# Antibody substitutions against a bacterial cupin domain-containing protein

The target is a bacterial cupin domain-containing protein: MTEHSADEYTTLDGSRVLELIRPEREGSRNLSLARAVIDAGRSTIRHRHRASEEVYYVLAGEGALEIGGAIEPVAPGDARLIPPGVEHRVTAIGAQPLVILCACSPPYRHDDTELTEPVRT

The starting antibody Fv, with heavy (HC) and light (LC) chains each numbered sequentially: VH: QVQLQESGPGLVKPSETLSLTCTVSGGSDGIYRWSWIRQPPGKGLEWIGYIFNEENTKYNPSLKSRVTISVDTAKNQFSLNLNSVTAADTAVYYCARRSYELGWELVKYYGMEVWGQGTPVTVSS VL: DIVMTQSPLSLPVTPGEPASMSCRSSQSLLTSSGKNWLDWYLQKPGQSPQLLIYLATNLASGVSDRFSGSGSGTNFTLKISRVEAEDVGVYYCMQSFQNSYTFGPGTKVDIK

A model of the two together, with the target as the first chain:
Amino acid sequence: MTEHSADEYTTLDGSRVLELIRPEREGSRNLSLARAVIDAGRSTIRHRHRASEEVYYVLAGEGALEIGGAIEPVAPGDARLIPPGVEHRVTAIGAQPLVILCACSPPYRHDDTELTEPVRT
Amino acid sequence: QVQLQESGPGLVKPSETLSLTCTVSGGSDGIYRWSWIRQPPGKGLEWIGYIFNEENTKYNPSLKSRVTISVDTAKNQFSLNLNSVTAADTAVYYCARRSYELGWELVKYYGMEVWGQGTPVTVSS
Amino acid sequence: DIVMTQSPLSLPVTPGEPASMSCRSSQSLLTSSGKNWLDWYLQKPGQSPQLLIYLATNLASGVSDRFSGSGSGTNFTLKISRVEAEDVGVYYCMQSFQNSYTFGPGTKVDIK
């Protein structure tokens, strides 16, 4: 399986996202799938999706997932459901990056996503 | 005030399994790695392993084939099993906690900030 | 595996004077987030180890500001600005860059 860096982009929080399945390219109807890499010691920006539910599945690393005010440890093989409208943020703990699959249904859209904390520099 | 206390037999026969328990009292919910460390007489510290999120373990490669770390959340305990011991496993055994604090803009990473008092274990016939 | 070394292995000190010791790793402990995954511990005679410094430079809670850590990558230094009698013990560095942690051999500090 080849991972192509040409399709990968860096978010405002410095995480790297590779979109794997999306409606406009792979033709999915009801979902999207991406892989995210959060560098050691970094967090995603806290946000919510208005319509989509999201699943995080941990491929590698150890992390902490904030969902609606609760904080949960996550490790490889863990899956977590994030309901629509719920604030969330994930952090790579320790010296290793956190690698997750992110599935959204309905498919991810930028205009469905609301940041709930300031962008960091 | 979180406190860690090791318990278990102080004497174990060669070829048997060393079993120790670390009891956690006080403290709060949080993101932690729970470690075992040992120190042979007159020697330095050796990290044995940690457990994270009840099932995710990492072990010192030199001990990995003989070691298991597990959690009993109902009893607020985590445990060490070391199989097939020899005299080389004679040491003081410590449990320790490493915490990770999540803040608004910063994740604070600490070393192993809480240690048990240590429990001596002798492997002898 | 990351090999940790410490120098000197024995460090006689005089109360009131500064002291310094070093820790070296066989590979860099610096991650892309700018953190060095190196901690320092003190084990006083007859006691459990206690955390002094985490992430190379940060004082642990309750630790005197006479202690300071510095360095990056593969070379790290612990300094005591004015040695006191209670500073006697063995100082260990530890890498947590890998999930499999490694302690250095220790620097034993004794009053001269």

All structures and binding changes described here are computational predictions, not experimental observations.

## Variant 1: HC W104T and LC S32D

This variant ranked about level with the starting design, which remained the running best. In CDR-H3, HC W104 had packed on target P118 and hydrogen-bonded through its backbone to target R89, whereas threonine only grazed the surface. LC S32 had made little contact, and aspartate made none that persisted. The tryptophan therefore seemed dispensable.

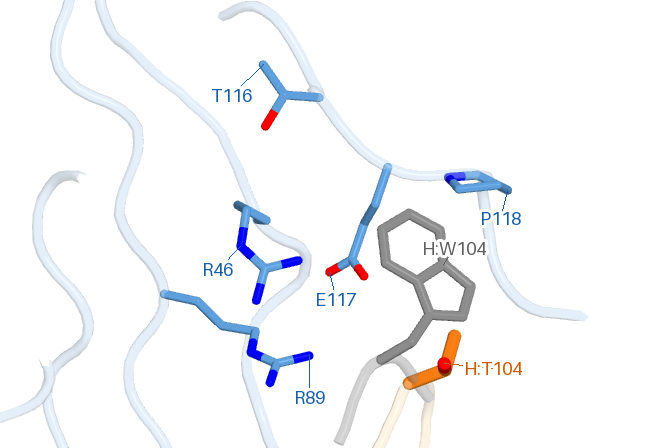
HC W104T near R89, E117 and P118, with the old side chain gray, the new one orange and target residues blue. In every panel, a dashed line is a polar contact in that particular model; the discussion ignores those that don't recur across predictions.

## Variant 2: HC I31M and LC S33V

The pair was inferior by the score. HC I31, in CDR-H1, had rested against target A64, I71, P73 and I93; methionine kept only A64 and I93. Valine at LC 33 traded a hydrogen bond to the target A40 backbone for packing on R42. Compact, branched isoleucine may fit its hydrophobic patch better than flexible methionine, though either substitution could have been responsible.

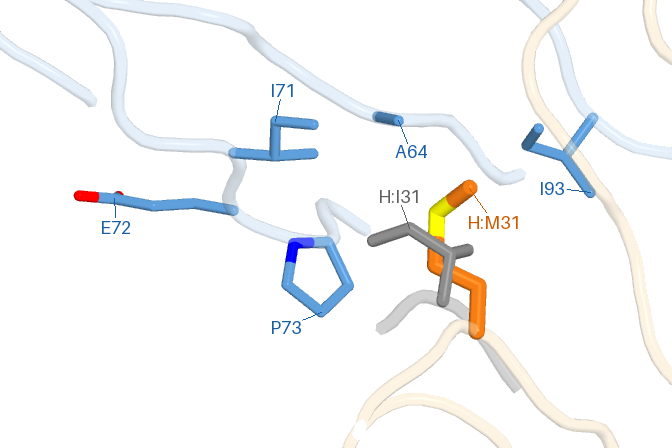
HC I31M beside target A64, I71, P73 and I93.

## Variant 3: HC R33Y and HC Y109R

These substitutions ranked lower than the running best. HC R33 had formed a salt bridge with target E62, which tyrosine replaced with a neutral hydrogen bond and packing. HC Y109 had lain against target G41 and I93 and bonded to the A92 backbone, but arginine found no lasting partner. Losing the charge pair was one plausible cost.

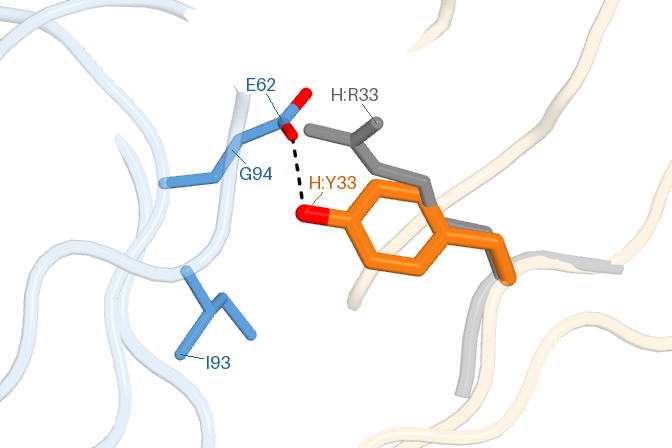
HC R33Y with target E62, I93 and G94.

## Variant 4: HC N56M and LC W37Y

The variant ranked far lower, and no reliable binding pose emerged. HC N56, in CDR-H2, had hydrogen-bonded to target E62, which a methionine side chain cannot do. LC W37 had covered target G94 and A95, where tyrosine would offer a smaller ring. Without a dependable structure, the cause stayed uncertain.

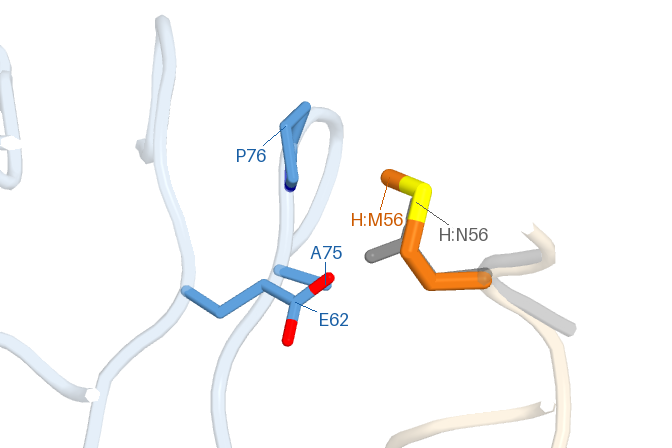
HC N56M at the site of target E62, A75 and P76.

## Variant 5: HC F52L and LC F97M

By the score, this combination was greatly inferior. HC F52, in CDR-H2, had spanned target E62, P73, A75 and I93, while leucine reached only the first two. Nearby HC N56 also lost its bond to E62. Methionine at LC 97 preserved the backbone hydrogen bond to target Q96, so suspicion fell mainly on losing the broad ring at HC 52.

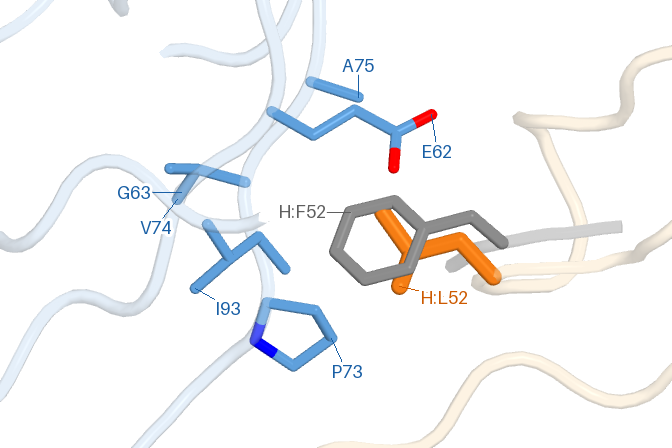
HC F52L among target E62, P73, A75 and I93.

## Variant 6: HC Y100I and LC S33R

This pair ranked lower. Isoleucine at HC 100 packed on target I93, as tyrosine had. Arginine at LC 33 gave up serine's bond to the target A40 backbone and brought a positive charge close to target R42. That repulsion may have outweighed a new salt bridge between HC E105 and target R120.

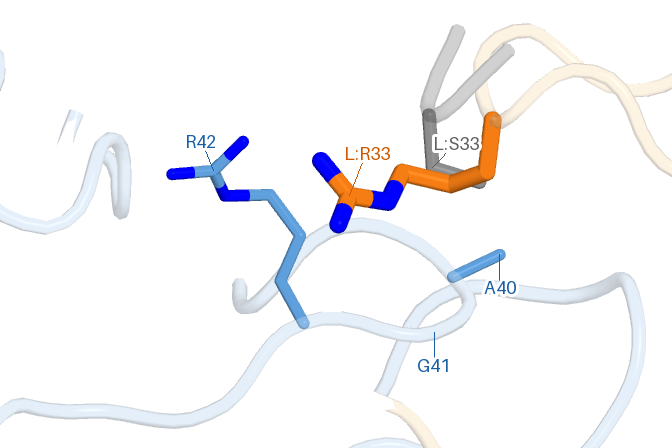
LC S33R next to target A40, G41 and R42.

## Variant 7: HC Y100F and HC W104E

The variant was superior by the score and became the running best. Phenylalanine kept the packing on target I93, suggesting that tyrosine's hydroxyl was unnecessary. Glutamate retained the backbone bond to target R89 but lost the P118 contact and sat near the like-charged E117. Elsewhere, HC V107 gained packing on target G41, and HC Y109 switched its hydrogen bond from A92 to G94. These mixed changes did not clearly explain the gain.

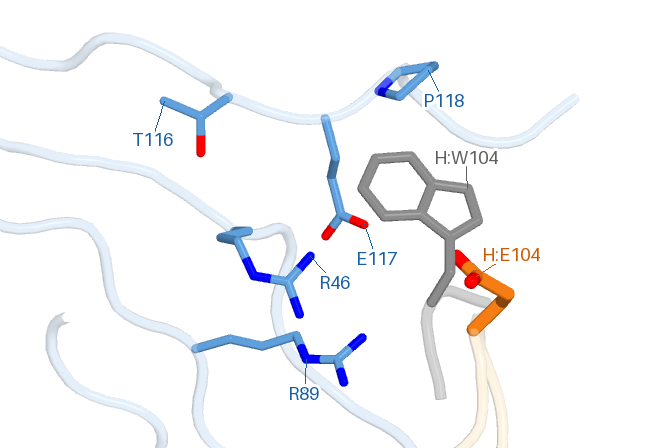
HC W104E near target R46, R89, E117 and P118.

## Variant 8: HC Y50W and LC F97Y

Together these ranked far below the new running best. HC Y50 had both packed on target E62 and hydrogen-bonded to it; the bulkier tryptophan hardly reached it. Tyrosine at LC 97 kept the backbone bond to target Q96. The likelier cost was removing a hydroxyl well placed for the acidic E62.

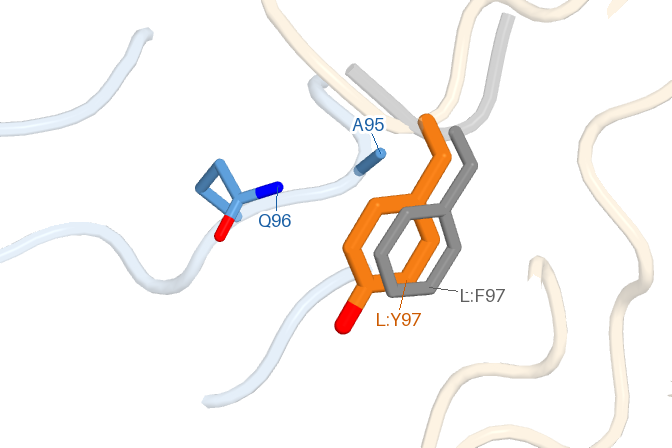
LC F97Y beside target A95 and Q96.

## Variant 9: HC F52S and HC F100Y

This variant was much inferior by the score and yielded no trustworthy pose. Serine removed the ring that had covered target E62, P73, A75 and I93. HC F100Y merely restored a residue that had packed on I93 in the starting design, making HC F52S the stronger suspect.

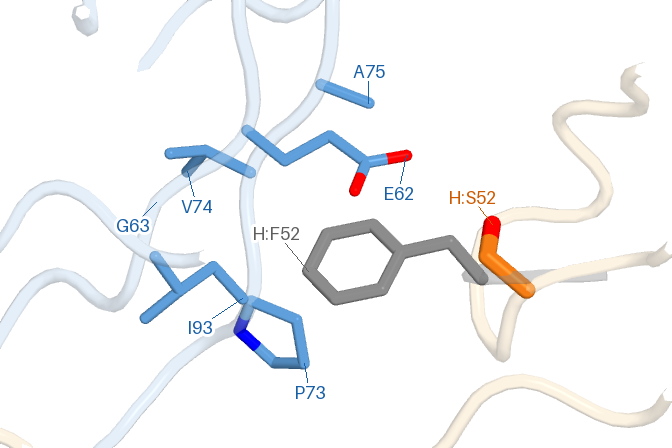
HC F52S at the site of target E62, P73, A75 and I93.

## Variant 10: HC G103I and HC L106G

The pair ranked higher and was carried forward. In the running best, HC G103 had only brushed target R89; with isoleucine, the backbone hydrogen-bonded to it. HC L106 had packed on target R42, whereas glycine lay lightly along G41 to S43, R89 and T91. Since isoleucine restricts a backbone and glycine frees it, CDR-H3 may have settled into a better shape.

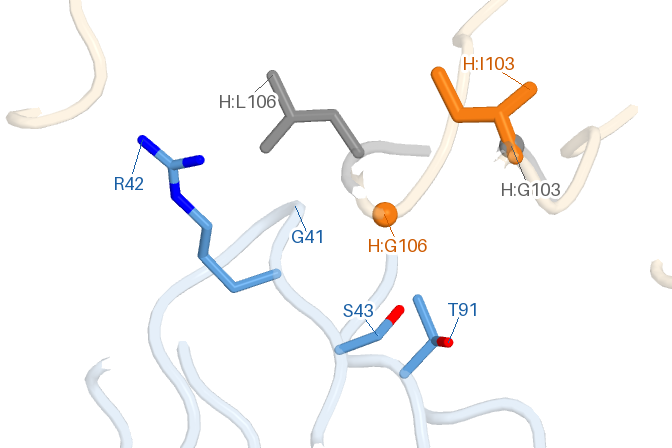
HC L106G and HC G103I with target G41, R42, S43 and T91.

## Variant 11: HC Y109L and LC T31N

By the score this variant was superior, and it took over as the running best. Leucine surrendered tyrosine's hydrogen bonds to the target G41 and G94 backbones and scarcely met I93, although HC V107 now packed there. In CDR-L1, asparagine kept threonine's packing on target A95 and added a hydrogen bond to its backbone. The longer amide side chain may have helped offset the lost bonds, but neither substitution was tested alone.

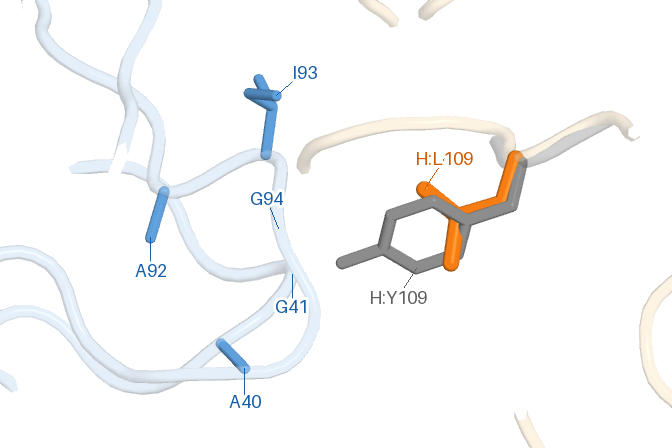
HC Y109L near target G41, A92, I93 and G94.

## Variant 12: HC L102G and HC I103A

These substitutions ranked far lower. HC L102 had packed across target A64, E66, I71 and T91, and glycine left only a faint contact with I71. Alanine at HC 103 kept the backbone bond to target R89, while HC V107 lost its hold on target G41. Uncovering the patch beneath the leucine was probably the main penalty.

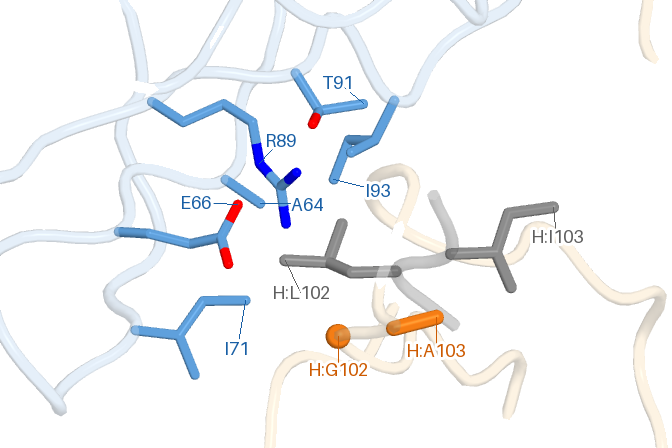
HC L102G and HC I103A with target A64, E66, I71, R89 and T91.

## Variant 13: HC F52H and HC I103R

The result was greatly inferior by the score. HC F52 had contacted target E62, P73, V74, A75 and I93, but the smaller, more polar histidine retained only P73. HC N53 also lost its hydrogen bond to target D78. Arginine at HC 103 maintained the backbone bond to target R89. Alongside the leucine and serine results, this suggested that HC 52 needed a large hydrophobic ring.

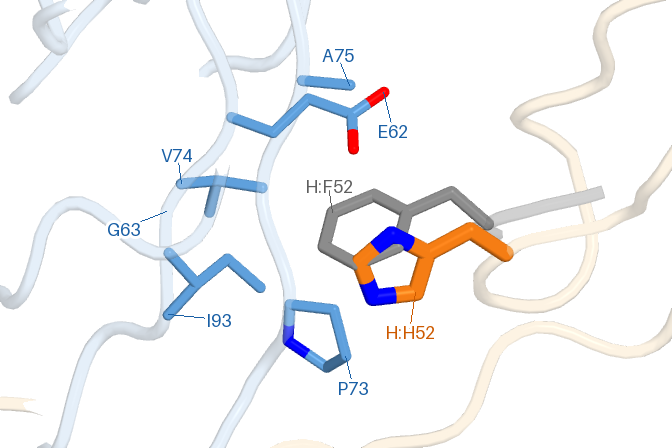
HC F52H among target E62, P73, V74, A75 and I93.

## Variant 14: HC L102F and HC E104F

This pair also ranked far lower. Phenylalanine at HC 102 kept leucine's contacts with target A64, I71 and T91 but missed E66. At HC 104, phenylalanine engaged target R120 instead of R89, and HC I103 lost its R89 bond too. Two rigid rings may have pushed the loop away from those backbone anchors.

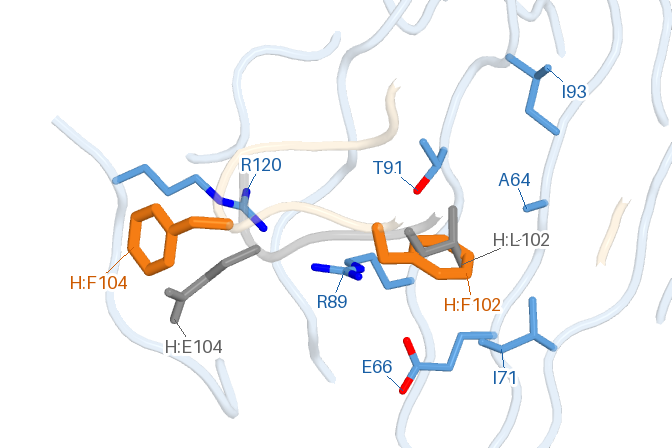
HC L102F and HC E104F with target A64, E66, I71, R89, T91 and R120.

## Variant 15: HC R33T and HC E105P

The variant fell far below the running best in rank. Short, neutral threonine abandoned the salt bridge to target E62. Proline packed on target R120, which glutamate had only skimmed, but may have distorted CDR-H3: HC E104 and HC V107 lost their backbone bonds to target R89 and G41. HC E104 gained salt bridges with target R46 and R89 while approaching the like-charged E66, and the new pairings did not rescue the design.

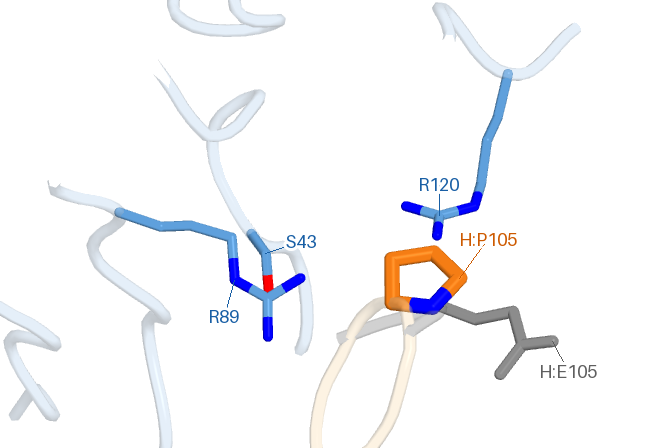
HC E105P near target S43, R89 and R120.

## The overall best design

Variant 11 was best overall, ranking far higher than the start, with a confidently predicted interface. It carried HC Y100F, G103I, W104E, L106G and Y109L, plus LC T31N.

Its sequence: VH: QVQLQESGPGLVKPSETLSLTCTVSGGSDGIYRWSWIRQPPGKGLEWIGYIFNEENTKYNPSLKSRVTISVDTAKNQFSLNLNSVTAADTAVYYCARRSFELIEEGVKLYGMEVWGQGTPVTVSS VL: DIVMTQSPLSLPVTPGEPASMSCRSSQSLLNSSGKNWLDWYLQKPGQSPQLLIYLATNLASGVSDRFSGSGSGTNFTLKISRVEAEDVGVYYCMQSFQNSYTFGPGTKVDIK

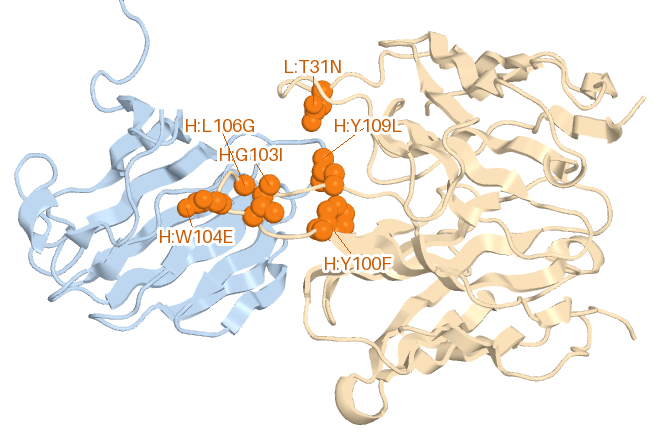
The final complex, with the target pale blue, the binder pale orange and side chains that differ from the start as orange spheres.

## What this target wants from a binder

Because substitutions came in pairs, preferences at single positions remain inferences. The predictions favored hydrophobic cover over target A64, I71, P73, A75, T91 and I93: a large nonpolar ring at HC F52, branched side chains at HC I31, L102 and V107, and phenylalanine at HC 100. Target E62 was best served by the positive charge of HC R33 and the hydroxyl of HC Y50, with the HC N53 amide bonding nearby to P73 and D78.

Favored designs also held target R89 through the backbone of HC 103 and 104, and G41 through that of HC V107, with glycine at HC 106. At the target's G94–A95 loop, they used the LC W37 ring and the LC N31 amide.

The predictions argued against smaller or more polar residues at HC 52, glycine at HC 102, uncharged residues at HC 33 and a positive charge facing target R42. They also disfavored variants with added rings or proline that loosened the backbone bonds of CDR-H3.